# Editing a minibinder against a Streptomyces DUF6302 protein

The target, a DUF6302 family protein from Streptomyces (possibly one domain of it): MTTVRPINPYLLPARMAYDYEYFAERLADPSLLESALAVCVHRAPLLAVPVGGKRLGGYMSLDLLILAEKTRSLLAGRDGFPNVRVRPSPYRDTCHVVEWGGQPPVCDYADAARGQFYGYSEAAILRFFSGQGPPTPSSTAGQLSPTMP

The starting design, a 93-residue minibinder: MSEDYKLTEEEKEIIRELAKKDKEFRKLLKLLPFYLGGPDPFVFKEKLKELEEKYGDKKAGKILIELFKDEKKAMILFKELFKLIEEVFEEEE

This is the structural model for those sequences.
Amino acid sequence: MTTVRPINPYLLPARMAYDYEYFAERLADPSLLESALAVCVHRAPLLAVPVGGKRLGGYMSLDLLILAEKTRSLLAGRDGFPNVRVRPSPYRDTCHVVEWGGQPPVCDYADAARGQFYGYSEAAILRFFSGQGPPTPSSTAGQLSPTMP
Amino acid sequence: MSEDYKLTEEEKEIIRELAKKDKEFRKLLKLLPFYLGGPDPFVFKEKLKELEEKYGDKKAGKILIELFKDEKKAMILFKELFKLIEEVFEEEE
Repeated sequence: MTTVRPINPYLLPARMAYDYEYFAERLADPSLLESALAVCVHRAPLLAVPVGGKRLGGYMSLDLLILAEKTRSLLAGRDGFPNVRVRPSPYRDTCHVVEWGGQPPVCDYADAARGQFYGYSEAAILRFFSGQGPPTPSSTAGQLSPTMP
Repeated sequence: MSEDYKLTEEEKEIIRELAKKDKEFRKLLKLLPFYLGGPDPFVFKEKLKELEEKYGDKKAGKILIELFKDEKKAMILFKELFKLIEEVFEEEE
């Protein structure tokens, strides 16, 4: 069974996004939500948070490349969404990424740096690592990040 | 029967049944695939942890947690997950 024609993405108010509260609780600068948008894809409104302050970039993952390209077009040119671009997945019809802003740290050892890049508060970053438990120096000697598998 | 990168009809029905009656589970089910494979580990990992904390003792939760442990398997099944989401979406409103 194939998807013949996807419905175009469209914008909704940010408060309709399923992940609005997640970002409201964790952004270092929650006032960014005043200019955020919900991008509705597959009837699921998902938050697009603009860059600003400590938040240097954002992203959204989509199943179809055409939807990713249409989402890029929808966001491009808006304040807070510089350099909107699509990174195609190595898999067809899954996990294509629309990104905006700067280049995120791509190394798996850099989770705290990614937290800072996406503008999460220090408390949210610390809570993330505390929620992983005390994972750390006893088993991963020689690494800077304790999250290395 | 097959366990190689495919949800069985029984597994789909178990997930569908919980999603019909639990609105927060339905939202998690819809949200997780959109952050799969992306460069921000915080949203995906924290939502997966929420799934485990809230639904880890339920059959539907166990199925999804096992699926999302293997990120490559989850990426391959992404299309099946979106089909399941669309079927459940009509119950949201």

The binder meets the target with three helices and a loop. Helix 2 lies against target Tyr18, Asp19 and a hydrophobic patch of Val41, Leu46 and Leu62. Its end and the following loop hydrogen-bond to the target strand carrying Tyr59 and Ser61. Helix 3 faces an aromatic-rich surface around target Tyr22, Tyr120 and Phe128, while helix 5 reaches the target loops bearing His42, Asp63 and Tyr91 to Cys95.

All structures and outcomes here come from computation, and none has been checked in the lab. A script picks the edits, and each mutant is built on the running best and compared with it.

## Met75Ile/Phe78His/Ile85Leu

Met75Ile/Phe78His/Ile85Leu is predicted to boost binding and becomes the running best. All three edits sit in helix 5. Ile75 keeps methionine's packing on target Tyr91 and Cys95 and adds a backbone hydrogen bond to Thr94. Phe78 rested on target Asp63 and Thr94, whereas His78 touches Leu62, Asp63 and Cys95 and hydrogen-bonds to the Cys95 backbone. A ring with polar atoms may suit this partly polar spot, though no edit is tested alone. Position 85 makes no lasting contact either way.

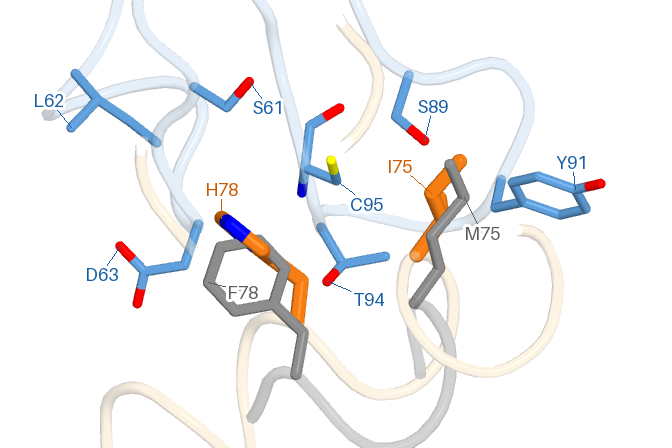
Phe78His and Met75Ile near target Asp63, Tyr91, Thr94 and Cys95, with old side chains gray, new ones orange and target residues blue. These views use one predicted model apiece and draw its polar contacts as dashes; the text counts only contacts that most of the models share.

## Leu31Ile/Tyr35Gln

Leu31Ile/Tyr35Gln ranks about level with the running best and is not kept. In helix 2, Ile31 holds on to target Tyr18 but lets go of Asp19 and Leu46. Gln35 replaces tyrosine's packing on target Tyr59, and its hydrogen bonds to Asp19 and Tyr59, with a bond to Tyr59 alone. The thinner contact carries no evident cost.

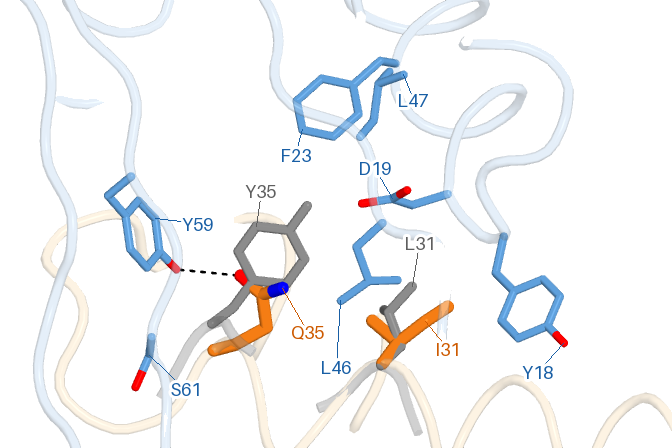
Tyr35Gln and Leu31Ile beside target Tyr18, Asp19, Leu46 and Tyr59.

## Lys47Phe/Phe89Lys/Glu90Lys

The calculation strongly disfavors Lys47Phe/Phe89Lys/Glu90Lys. In helix 3, Lys47 had touched target Tyr22. Near the end of helix 5, Phe89 had packed on target His42 and Arg43, and Glu90 had grazed Arg43. None of the replacements finds a steady partner, and the binder shifts on the target. Two new lysines near an arginine might be unwelcome, but the shift makes blame hard to assign.

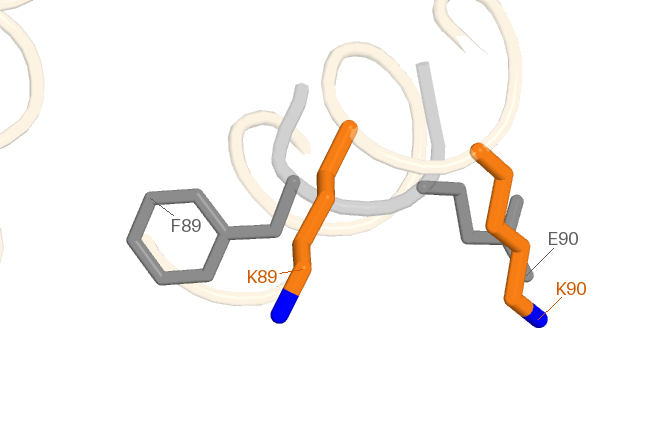
Phe89Lys and Glu90Lys, with the old binder laid onto the new pose and no target residue near enough to draw.

## Tyr35Gln/Lys47Phe/Glu90Lys

With Tyr35Gln/Lys47Phe/Glu90Lys, predicted binding is essentially unchanged, and the running best stays. Phe47 now lies against target Asp19 as well as Tyr22, Lys90 has no regular contact, and Gln35 again only bonds to target Tyr59. Backbone hydrogen bonds from binder residues 34, 40 and 42 disappear, perhaps offsetting any benefit. Evidently Lys47Phe and Glu90Lys need not cause a large loss.

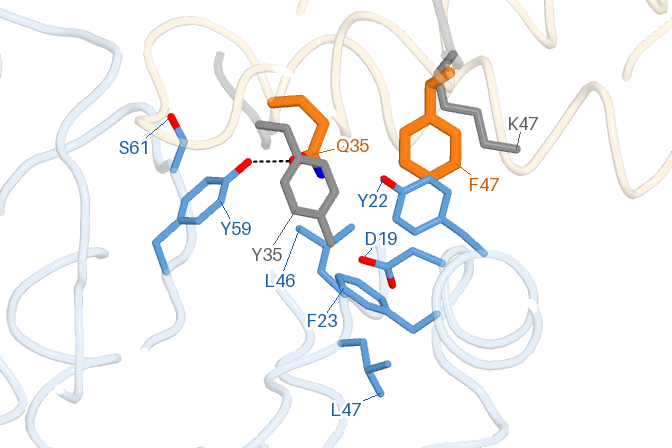
Tyr35Gln and Lys47Phe with target Asp19, Tyr22 and Tyr59.

## Phe82Tyr/Phe89Leu

The calculation is indifferent to Phe82Tyr/Phe89Leu, so neither helix 5 edit is carried forward. Tyr82 packs on target His42 and Asp63 just as phenylalanine does, with no new bond from its hydroxyl. The smaller Leu89 loses target His42 but still reaches Arg43.

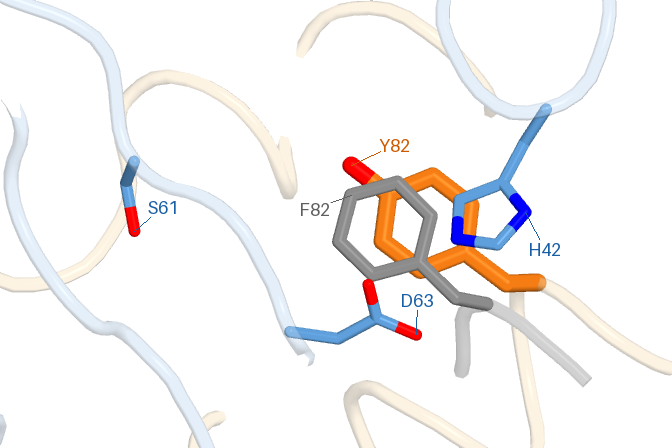
Phe82Tyr next to target His42, Ser61 and Asp63.

## Gly37Gln/Gly38Asp/Phe82Leu

Gly37Gln/Gly38Asp/Phe82Leu ranks worse. The two loop glycines only brushed the target. Gln37 now packs on target Tyr91 and Cys95, while Asp38 packs on Tyr59 and bonds to Ser61. However, the backbone bonds from binder Phe34 to target Ser61 and from binder Asp40 to target Tyr59 are lost. Glycine allows backbone shapes that other residues resist, which this loop may need. Leu82 also gives up target His42.

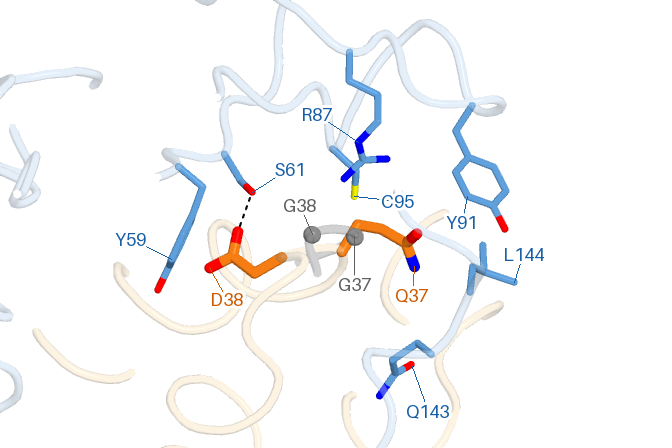
Gly37Gln and Gly38Asp among target Tyr59, Ser61, Tyr91 and Cys95.

## Phe34Val/Gly37Ile/Phe82Tyr

Phe34Val/Gly37Ile/Phe82Tyr brings a predicted loss. From helix 2, Phe34 covered target Val41, Ala44, Leu46 and Leu62; the short valine reaches only Leu46, though its backbone still bonds to Ser61. Ile37 adds packing on target Tyr91 and Cys95, and Tyr82 keeps the old contacts. An underfilled hydrophobic patch is a plausible cause, as is the missing glycine.

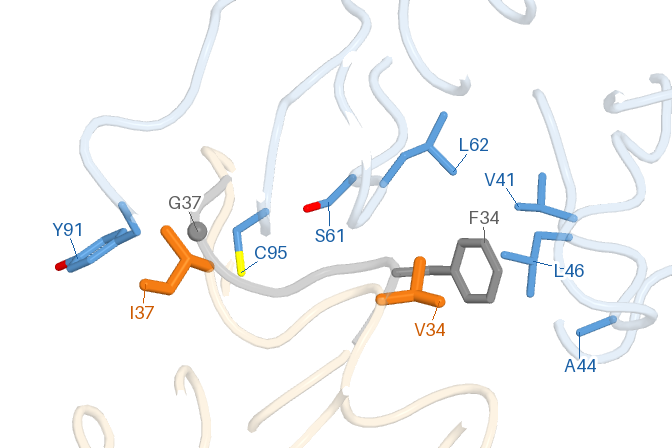
Phe34Val and Gly37Ile with target Val41, Leu46, Leu62, Tyr91 and Cys95.

## Glu46Leu/Phe89Ser/Glu93His

Glu46Leu/Phe89Ser/Glu93His is predicted to diminish binding sharply, and the pose moves. In helix 3, Glu46 made a hydrogen bond to target Tyr22 and a salt bridge with Arg26. Leucine packs on target Tyr22, Tyr120 and Phe128 but can make neither polar link. Ser89 loses the phenylalanine's packing and scarcely reaches target Arg43, while position 93, the binder's last, stays free. The lost salt bridge and the lost ring could both contribute.

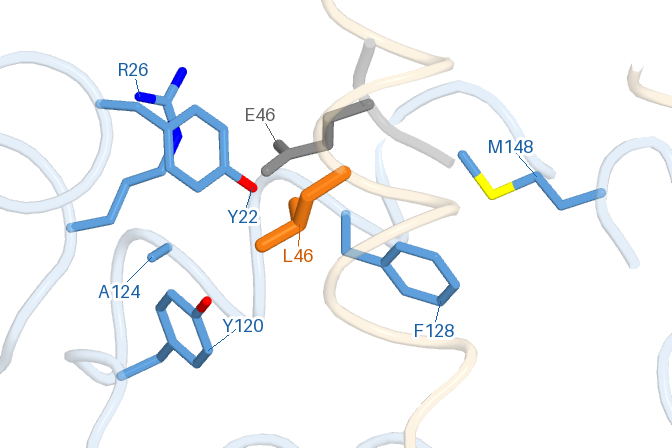
Glu46Leu amid target Tyr22, Arg26, Tyr120 and Phe128.

## Phe34Leu/Glu46Arg/Ile75His

Phe34Leu/Glu46Arg/Ile75His is disfavored by the calculation. Leu34 retains target Val41 and Leu46 but loses Ala44, Leu62 and the backbone pairing with Ser61. Arg46 puts a positive charge beside target Arg26, likely turning attraction into repulsion. His75 packs much as isoleucine did, without the backbone bond to target Thr94. The result fits a preference for a large ring at 34 and an acid at 46, without separating the two.

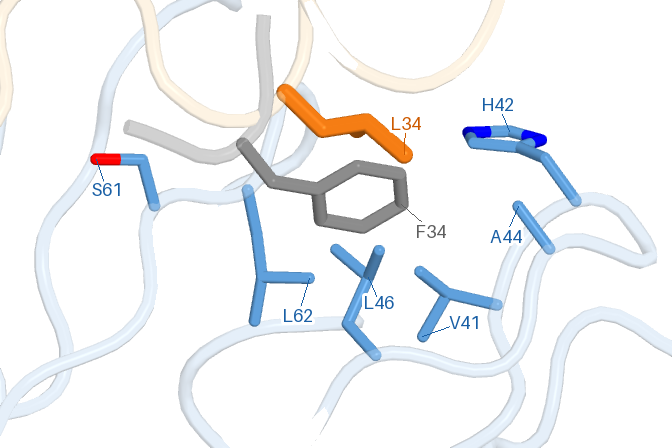
Phe34Leu facing target Val41, Ala44, Leu46 and Leu62.

## Leu31Ile/Val43Pro

Leu31Ile/Val43Pro yields a predicted gain and takes over as the running best. Ile31 packs on target Tyr18 and Leu46, dropping Asp19. Pro43 keeps valine's packing on target Tyr22 but not its backbone hydrogen bond. Proline often fits the first turn of a helix, so it may steady the start of helix 3. Nearby, binder Gly37 gains a backbone bond to target Arg87. Neither edit can be credited alone.

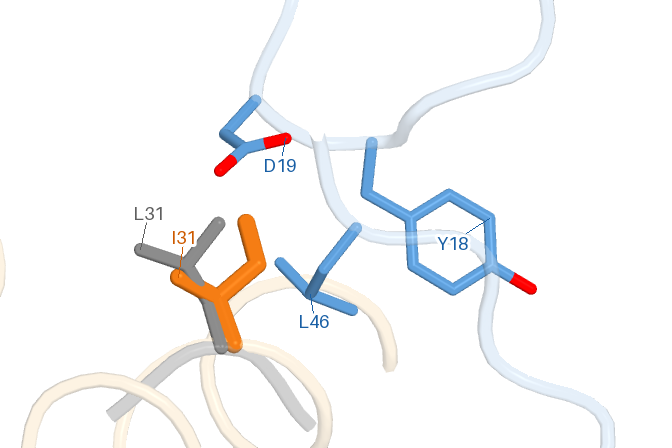
Leu31Ile alongside target Tyr18, Asp19 and Leu46.

## Lys30Ala/Lys47Phe/Glu90Lys

The calculation favors Lys30Ala/Lys47Phe/Glu90Lys, making it the new running best. In helix 2, Ala30 still touches target Tyr18, without lysine's hydrogen bond. Phe47 extends the contact with target Tyr22 to Asp19, Lys90 packs on the Arg43 that glutamate only grazed, and binder Tyr35 picks up target Phe23.

Lys47Phe and Glu90Lys appeared earlier without a gain. The difference may lie in the helix-friendly alanine, the retained Tyr35 and Phe89, or the newly adopted Ile31 and Pro43.

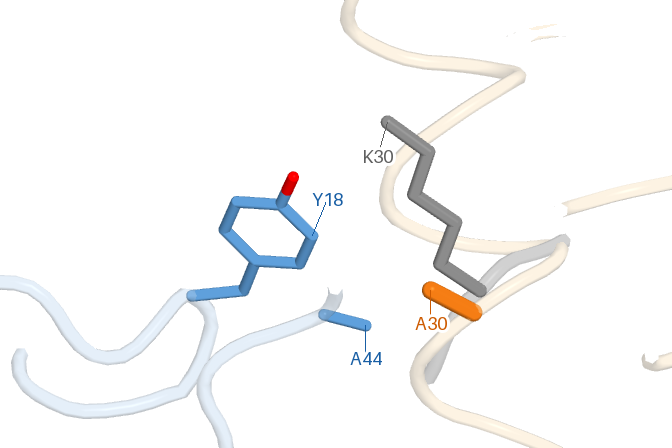
Lys30Ala near target Tyr18 and Ala44.

## Glu11Gln/Asp57Glu/Phe89Lys

Glu11Gln/Asp57Glu/Phe89Lys ranks below the running best. Positions 11, in helix 1, and 57, in a loop, stay off the target. Lys89 keeps the packing on target Arg43 and swaps packing on Tyr18 for a hydrogen bond. Elsewhere, binder Ile31, Tyr35 and Pro39 lose contacts with target Leu46, Tyr59 and Pro104, respectively. The edited residues' own contacts offer no clear explanation.

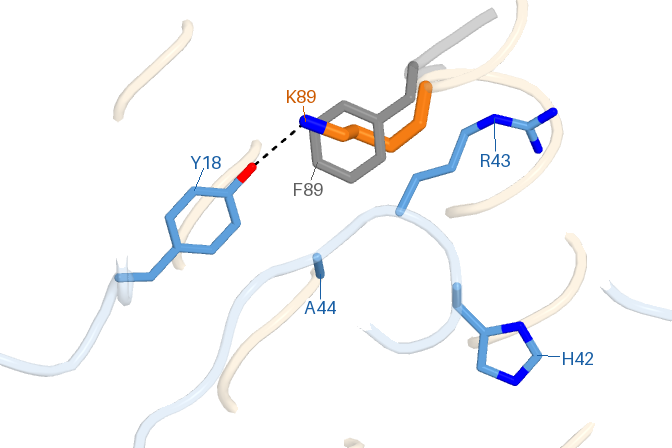
Phe89Lys with target Tyr18, His42 and Arg43.

## Leu36Ile/Pro39Val/Glu86Phe

Predicted binding falls with Leu36Ile/Pro39Val/Glu86Phe. In the loop, Ile36 preserves leucine's backbone bond to target Ser61 and its packing on Cys95. Val39 stays on target Pro104 but trades Tyr59 for Tyr118 and a backbone bond to Arg114. In helix 5, Phe86 touches target His42 but cannot hydrogen-bond to it as glutamate did. Losing that bond, or proline's rigidity, may outweigh the additions.

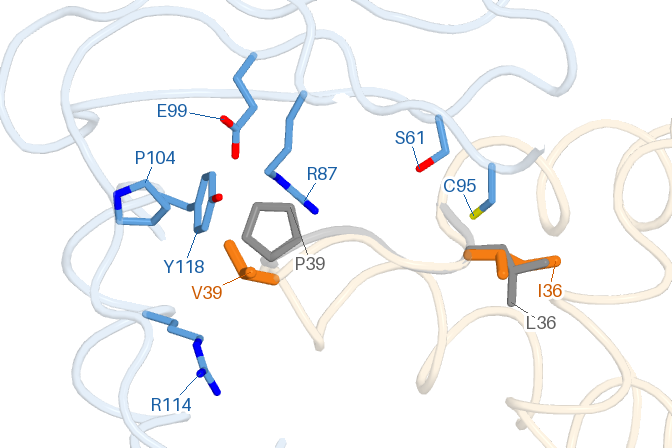
Pro39Val and Leu36Ile with target Ser61, Cys95, Pro104, Arg114 and Tyr118.

## Met1Gly/Gly38Glu/Phe42Trp

Met1Gly/Gly38Glu/Phe42Trp is predicted to diminish binding. Gly1 loses methionine's contact with target Arg92. In helix 3, Trp42 packs where phenylalanine did, on target Gly115, Tyr120, Ile125 and Phe128, but lacks the backbone bond to Tyr22. Glu38 packs on target Tyr59 and Ser61 and bonds to the Ser61 backbone, while binder Phe34 and Tyr35 lose their backbone bonds to that strand. As with Asp38, a new side chain seems to come at the expense of backbone pairing.

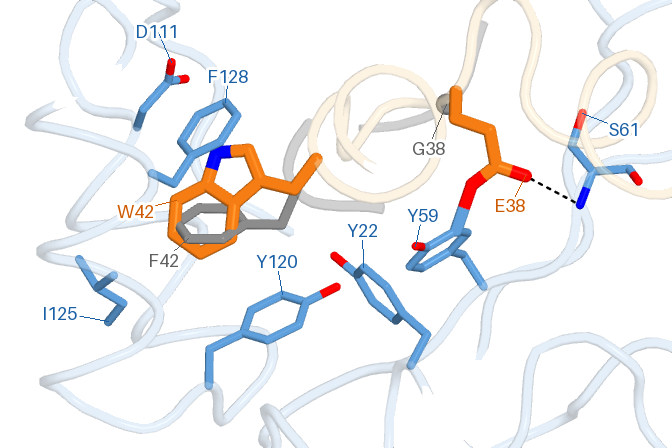
Phe42Trp and Gly38Glu with target Tyr59, Ser61, Tyr120, Ile125 and Phe128.

## Leu36Lys/Pro43Met/Lys90Leu

Leu36Lys/Pro43Met/Lys90Leu produces a large predicted loss. Lys36 keeps the backbone bond to target Ser61 but no longer packs on Cys95. Met43 reaches target Phe23 as well as Tyr22, and Leu90 still touches Arg43. Binder Tyr35 loses target Phe23 and its backbone bond to Tyr59. A charge replacing hydrophobic packing at 36 and the removal of proline are both reasonable suspects.

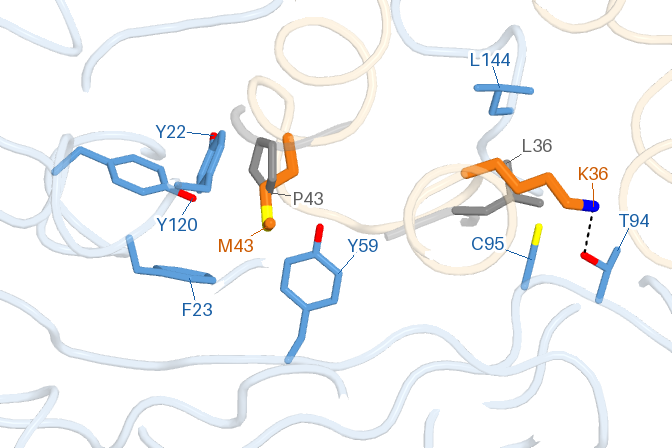
Pro43Met and Leu36Lys near target Tyr22, Phe23, Thr94 and Cys95.

## Arg16Lys/Phe89Lys

Arg16Lys/Phe89Lys leaves the ranking much as it was and is not adopted. Position 16, in helix 1, never settles against the target. Lys89 packs on target Arg43 as phenylalanine did, and hydrogen-bonds to Tyr18 and the Arg43 backbone. Lysine therefore seems tolerable here, so the earlier losses that included it cannot be pinned on it alone.

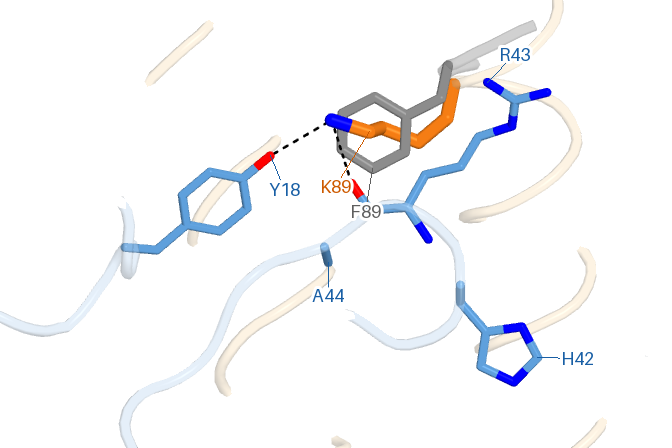
Phe89Lys beside target Tyr18, Arg43 and Ala44.

## The final design

The overall best carries Lys30Ala/Leu31Ile/Val43Pro/Lys47Phe/Met75Ile/Phe78His/Ile85Leu/Glu90Lys. It ranks far better than the start, and its interface is predicted with confidence.

Its sequence: MSEDYKLTEEEKEIIRELAKKDKEFRKLLAILPFYLGGPDPFPFKEFLKELEEKYGDKKAGKILIELFKDEKKAIILHKELFKLLEEVFKEEE

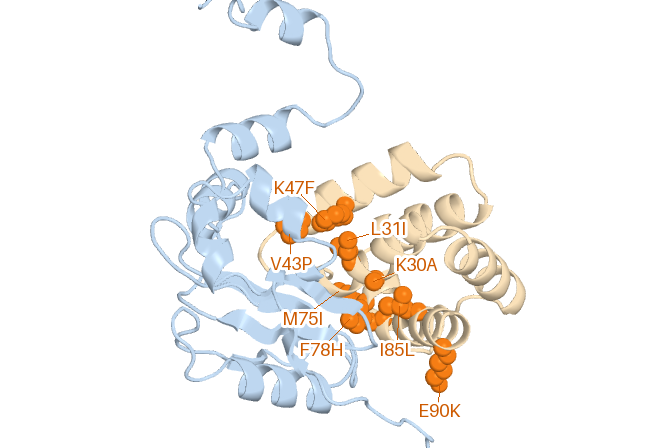
The whole final complex, with the target pale blue, the binder pale orange and side chains that differ from the start as orange spheres.

## What this target wants from a binder

These preferences are inferred from edits made in groups. The predictions favor a large aromatic at binder position 34, covering target Val41, Leu46 and Leu62. They also favor a loop whose backbone bonds to target Tyr59 and Ser61, with a hydrophobic residue at 36, glycines at 37 and 38, and proline at 39.

In helix 3, the favored set is Phe42 against target Tyr120, Ile125 and Phe128, Pro43 and Phe47 on target Tyr22, and an acid at 46 to pair with target Arg26. In helix 5, it is Ile75 and His78 around target Cys95, with a ring at 82 and a hydrogen-bonding Glu86 at target His42. Positions 35 and 89 appear more forgiving.

The predictions argue against shrinking Phe34, putting a hydrophobic or positive residue at 46, placing lysine at 36, and adding loop side chains that gain contacts while disturbing the backbone bonds to the target strand.